The target is an acetyltransferase from Gammaproteobacteria: MTCVAGTLTIVRFILRFTRPVTIAAVFFFAFFDDEQMIAAAALDTLPRGMNGELRQLLFFYVGAGTRGQGWGRRLFQYALHQLPEMGASGLYISSIPNKNTVDFYLAQGCRLADKPDPALFALEPEDIHLVCHRL

The starting minibinder is: MNEEEILEKIKEFLEDQLKKAEKKLEEKKKKNKKKEEKQAKRQITIFQSLIPIIEEELEKYQK

The two are predicted to dock like this:
């Protein structure tokens, strides 16, 4: 994890909560410029993929006033860097089929999932299901 | 900011996003835009699931 010098503050929380039959967690992290949240994301800790190697990107936000400064790429790279601590090597993304959103993920190196997660596909069959492996 | 203050700002952000998604849902319903309606419902579900998780963490500071 690398904090960018200057005005950027990076915070991360491992937030534990009860799912119906188990204790679960998410990694929630955010970038602040001073006291203003400018970007944030959350990773589910539930293993996915054929070998449990993927984690779902649950939430991904970049503030409208900060666009054009590469914060989306920075937030995505930060998410990828959390994966080894979770025992994972890639992200699973069930993306709304919005062109700008899908194009952003493709530009980060994501590709269509060869075998979409059955549960996530059942929930969102109209989404574009993507994976991105950490190199 | 300390951790409690950061969590409060995150919660405020999520609550604002939930409000915006709920407003978007009503707008898309009125215009009979089924795909956008479904997308707004999904956003609402995401924010509604995250807010309680943040609230549970905040309880650690408010004993």
């Amino acid at each position: 994890m690398t904090c960018v010098a200057g005005t950027l503050t990076i915070v991360r929380f491992i937030l534990r909560f009860t799912r119906p039959v188990t204790i679960a967690a998410v990694f929630f992290f955010a970038f602040f410029d001073d006291e203003q949240m400018i970007a944030a994301a959350a990773l589910d800790t539930l293993p996915r993929g054929m070998n449990g190697e993927l984690r779902q990107l649950l939430f991904f936000y970049v503030g409208a006033g900060t666009r054009g400064q590469g914060w989306g790429r920075r937030l995505f790279q930060y998410a990828l860097h959390q994966l080894p601590e979770m025992g994972a090597s890639g992200l699973y993304i069930s993306s709304i089929p919005n062109k700008n959103t899908v194009d952003f993920y493709l530009a980060q190196g994501c590709r269509l999932a060869d075998k979409p997660d059955p549960a996530l596909f059942a929930l969102e069959p109209e989404d574009i299901h993507l994976v991105c492996h950490r190199l | 900011m300390n951790e409690e203050e950061i969590l409060e700002k995150i919660k405020e952000f999520l609550e604002d996003q939930l409000k915006k998604a709920e407003k978007k849902l009503e707008e898309k319903k009125k215009k009979n835009k089924k795909k956008e309606e479904k997308q707004a419902k999904r956003q609402i579900t995401i924010f509604q699931s995250l807010i309680p998780i943040i609230e549970e963490e905040l309880e650690k500071y408010q004993k």

All structures and binding effects here are computed by a model, not measured.

Under L7F+L50T+E57Y, predicted binding to the target is far worse. In the starting design, binder L7, L50 and E57 rest on target F13, F59 and L15, respectively. The variant cannot be placed reliably on the target, and no single substitution can be blamed.

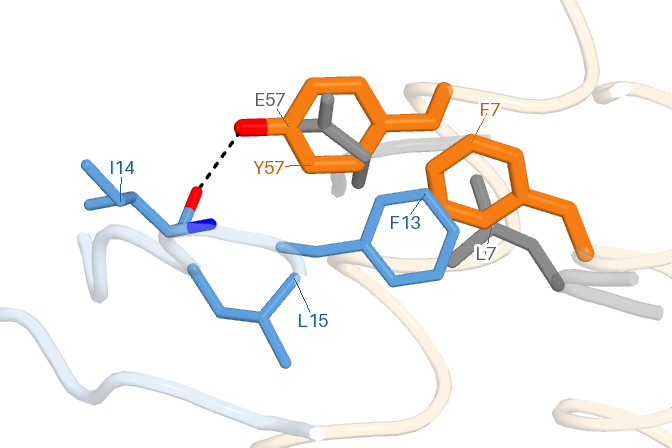
E57Y and L7F near target F13, I14 and L15, with old side chains gray, new ones orange and target residues blue. These views use one predicted model apiece and draw its polar contacts as dashes; the discussion ignores those that don't recur across predictions.

Incorporating K9E+E56R+E57R is expected to reduce affinity sharply. Binder K9 originally lies against target F32 and E35, E56 grazes target R16 and F17, and E57 meets target L15. Reversing these charges may introduce repulsion near target E35 and R16, but there is no trustworthy bound structure to check.

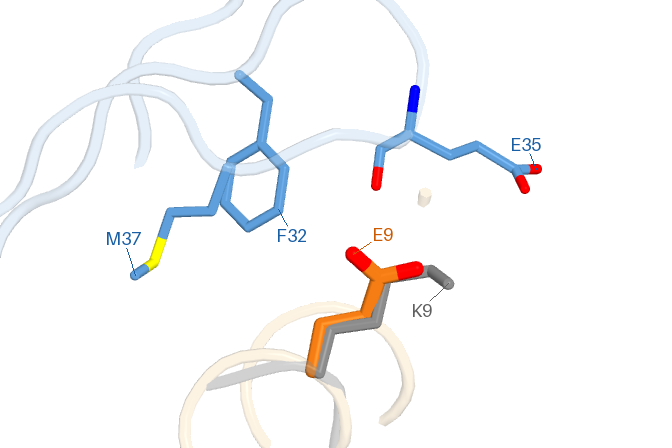
K9E near target F32, E35 and M37, with the variant overlaid on the earlier pose.

E56N: essentially no change in predicted binding. The asparagine replaces a glancing contact with a hydrogen bond to the backbone of target R16, perhaps gaining little over a bond to water. The starting design stays.

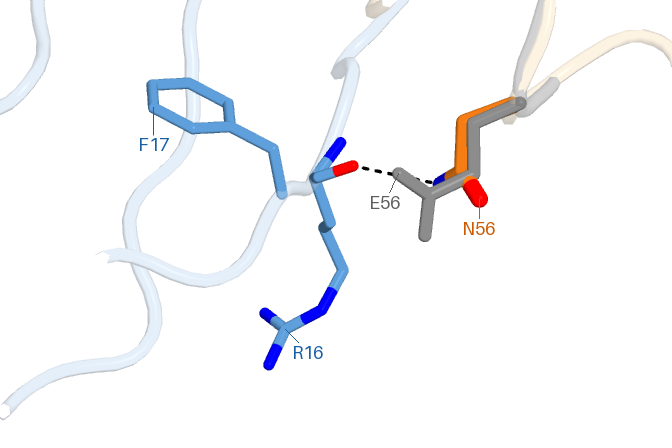
E56N beside target R16 and F17.

For this binder, S49F helps modelled binding. The serine has no lasting partner, whereas the phenylalanine settles against target F17 and V26, and binder I46 now reaches target L58. Covering this hydrophobic patch probably explains the gain, and the variant becomes the best design so far.

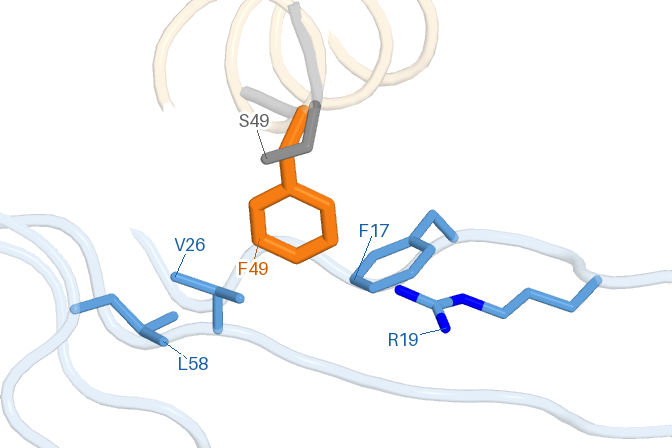
S49F with target F17, R19, V26 and L58.

Under L14F, added to that design, computed binding is worse. The leucine only brushes target F59, while the ring engages both F28 and F59 of the target. Binder I10 loses touch with target F13, so the extra bulk may disturb nearby packing in this design.

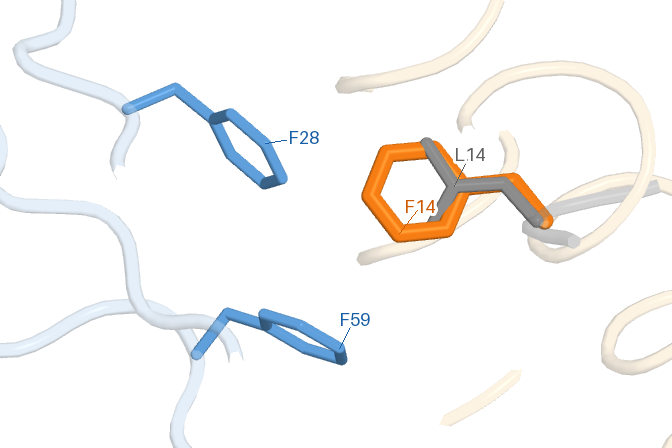
L14F beside target F28 and F59.

Incorporating L7A+F13H+K38E is predicted to reduce affinity greatly. These substitutions shorten the side chain on target F13, put a more polar ring by target M37 and Y61, and reverse a charge that pairs with target E124 and E126. Any of them could contribute, and no dependable binding mode emerges.

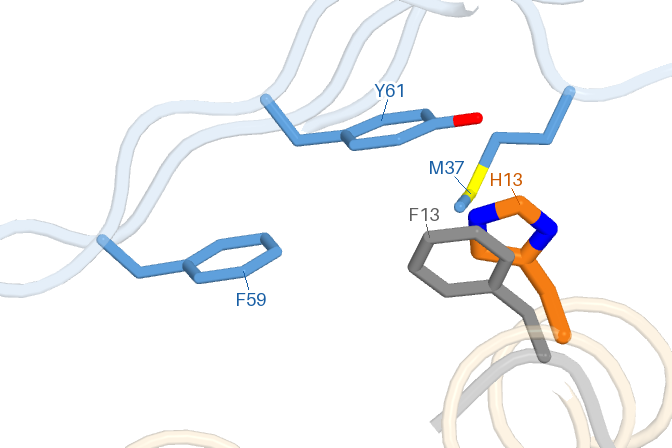
Binder F13H with target M37, F59 and Y61.

L7G+I53V+E56R: a far worse binder in the model. Glycine nearly abandons target F13, valine keeps the contacts with target L15 and F17, and arginine only skims target F17. Binder E3 and I6 also leave target F13, which meets binder I54 and E57 instead. The missing leucine and glycine's tendency to loosen helices are plausible causes, though neither is isolated.

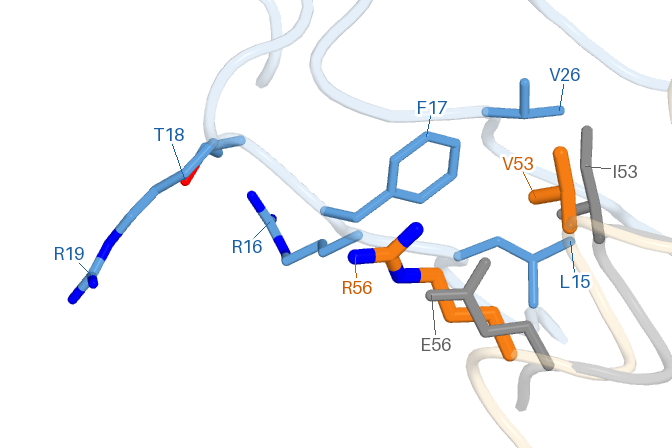
I53V and E56R near target L15, R16 and F17.

For this binder, E3D+L14A+E57M strongly hinders predicted binding. Aspartate still touches target F13, alanine gives up a faint contact with target F59, and methionine holds target L15 while adding target F13. These modest differences do not explain so large a loss.

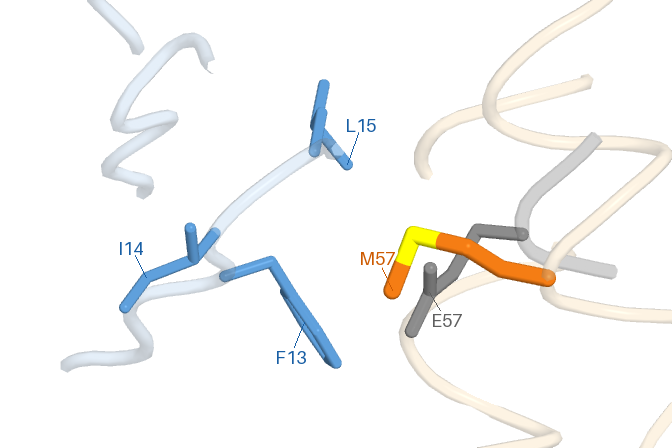
E57M beside target F13, I14 and L15.

Under F13Y in the binder, modelled binding is far worse. The ring stays on target M37 and Y61 and also reaches target F59. Tyrosine adds only a hydroxyl, so the cost may come from placing a polar group in largely nonpolar surroundings.

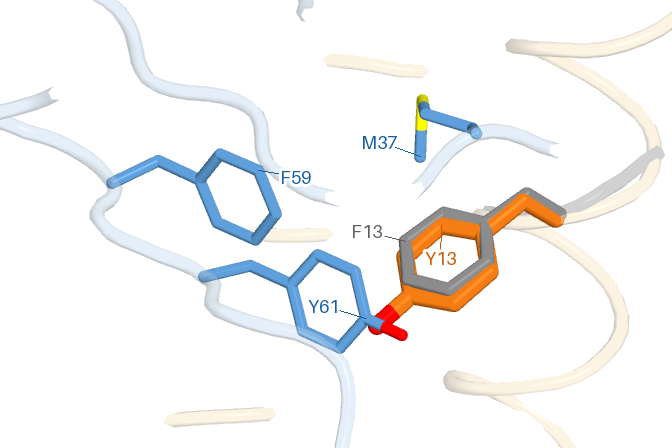
Binder F13Y among target M37, F59 and Y61.

Incorporating R42Y is expected to reduce affinity. The arginine forms salt bridges with target E124 and D127. Tyrosine still touches E124 and hydrogen-bonds to target Q56, but lacks the charge that this acidic pair appears to favor. The bridges from binder K9 and K38 to target E35 and E124, respectively, disappear too.

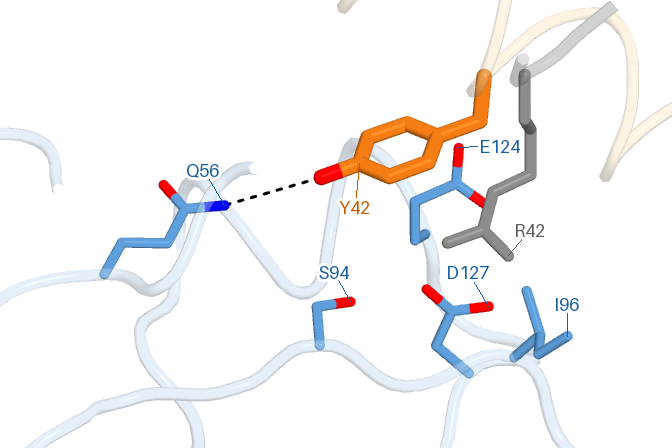
R42Y with target Q56, I96, E124 and D127.

I53E: a much weaker predicted binder. Like the isoleucine, the glutamate lies against target L15 and F17. Those hydrophobic partners probably cannot compensate a carboxylate for the water it sheds.

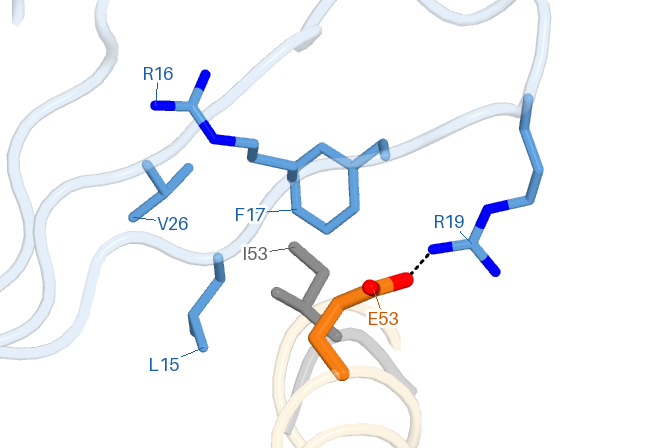
I53E beside target L15 and F17.

For this binder, L50M greatly hinders computed binding. The leucine rests on target F59, whereas the methionine turns to target F28 and A42. Both side chains are hydrophobic, which suggests that leucine's branched shape fits better than a longer, more flexible chain.

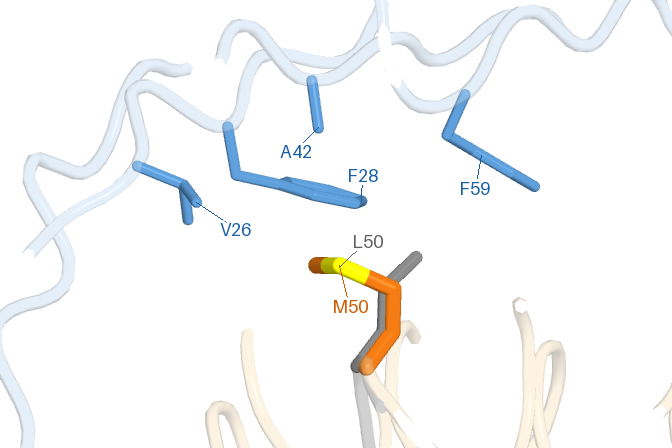
L50M among target V26, F28, A42 and F59.

Under K9E alone, predicted binding is worse. Contact with target F32 survives, but the salt bridge to target E35 does not. Repulsion between the two glutamates is a likely cause.

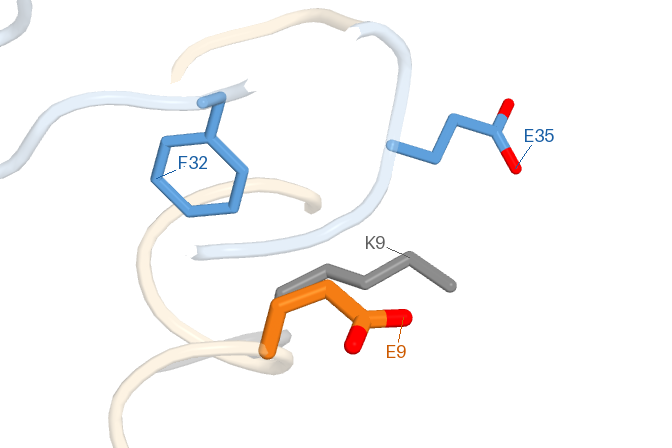
K9E beside target F32 and E35.

Incorporating E5K+I6A+I53L is predicted to boost affinity. The new lysine lightly touches target E35, the alanine keeps target V11 and F32 while releasing target F13, and the leucine retains target L15 and F17. Elsewhere, binder F13 gains target F59 and binder L50 gains target F28, although binder K9 loses its salt bridge and binder I46 leaves target L58. The hydrophobic face may sit more snugly, but the credit belongs to the group. All three join S49F in the best design so far.

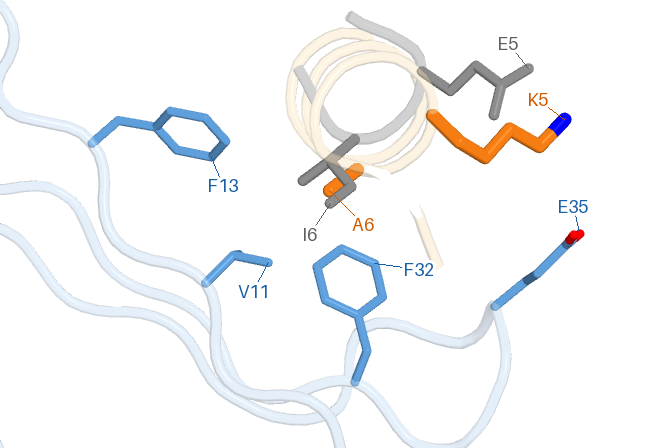
I6A and E5K with target V11, F13, F32 and E35.

R42M+F47L+E57K: a far worse binder by prediction. Methionine touches target E124 but forfeits the salt bridges to it and to target D127. Leucine scarcely reaches target F59, where the phenylalanine sat, while lysine keeps the glutamate's contacts with target F13 and L15. The lost charge echoes R42Y, though the lost ring and the new lysine may also matter.

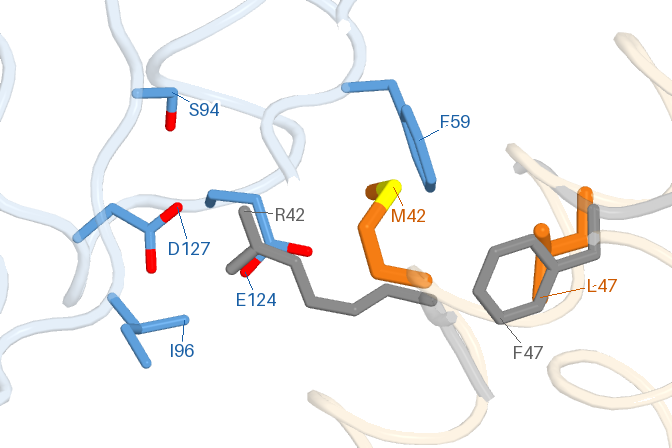
R42M and F47L with target F59, E124 and D127.

For this binder, K9I+L14F+K38H is roughly binding-neutral in the model. Isoleucine touches target E35 as well as F32, phenylalanine again engages target F28 and F59, and histidine exchanges a salt bridge with target E124 for a hydrogen bond. Meanwhile, binder I10, F13 and L50 lose target F13, F59 and F28, respectively. Gains and losses may cancel, and the substitutions are not kept.

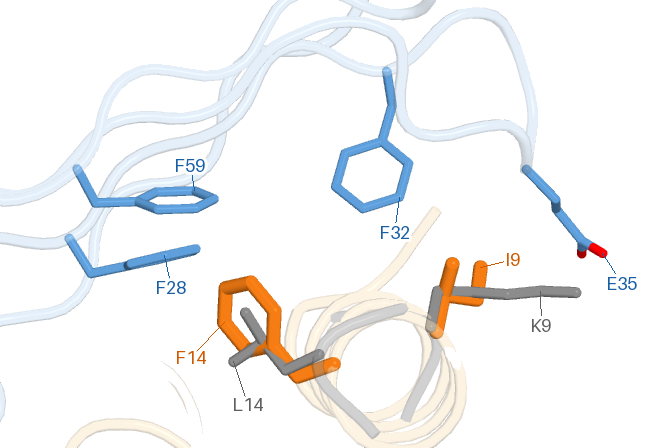
K9I and L14F with target F28, F32, E35 and F59.

Under K9I alone, predicted binding is essentially unaffected. The isoleucine keeps target F32 and adds contact with target E35. In this design the lysine has already lost its salt bridge, so a nonpolar side chain apparently serves as well. K9I is not carried forward.

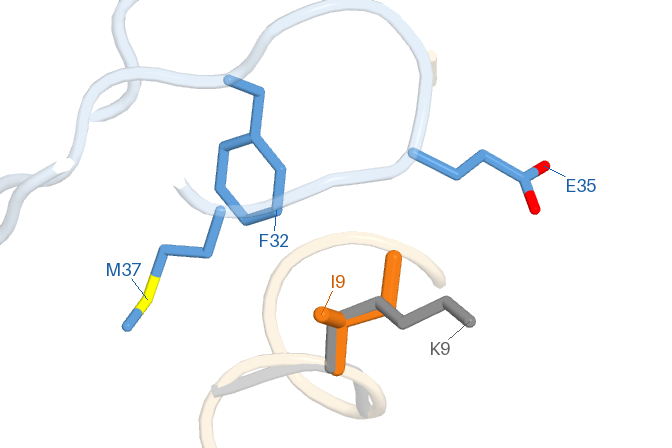
K9I near target F32, E35 and M37.

The best design overall carries E5K+I6A+S49F+I53L and is predicted to bind far better than the start, with a confidently modelled interface: MNEEKALEKIKEFLEDQLKKAEKKLEEKKKKNKKKEEKQAKRQITIFQFLIPLIEEELEKYQK

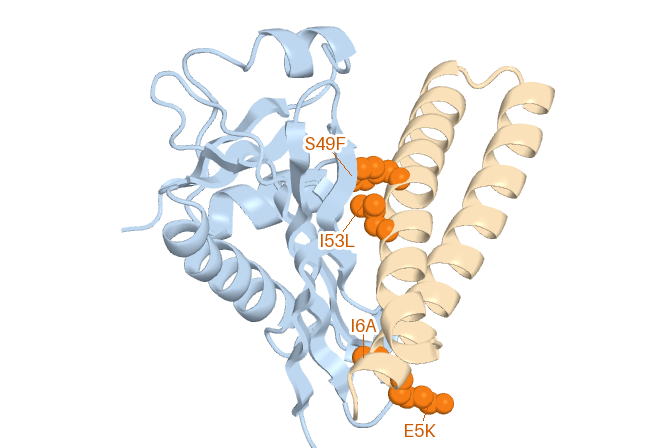
The final complex, with the target pale blue, the binder pale orange and side chains that differ from the start as orange spheres.

The predictions favor a binder that lays two helices across the target's hydrophobic strands. On the first helix, A6, L7 and I10 cover target V11, F13, F28 and F32, and position 13 prefers phenylalanine to tyrosine against target M37, F59 and Y61. On the second, F47 and L50 meet target F59, and a branched hydrophobic residue at 53 covers target L15 and F17. Phenylalanine at 49, against target F17 and V26, gives the only gain traceable to a single substitution. Positive charge is favored opposite target E124 and D127, most clearly as arginine at binder position 42.

The binder tolerates asparagine at 56 and isoleucine at 9. The predictions disfavor glutamate at 9 or 53, methionine at 50 and the loss of arginine at 42. Every variant that replaces L7 or E57 also fares badly, although neither is changed alone. Extra contact is not enough: larger side chains at 13 and 14 reach more of the target without improving predicted binding.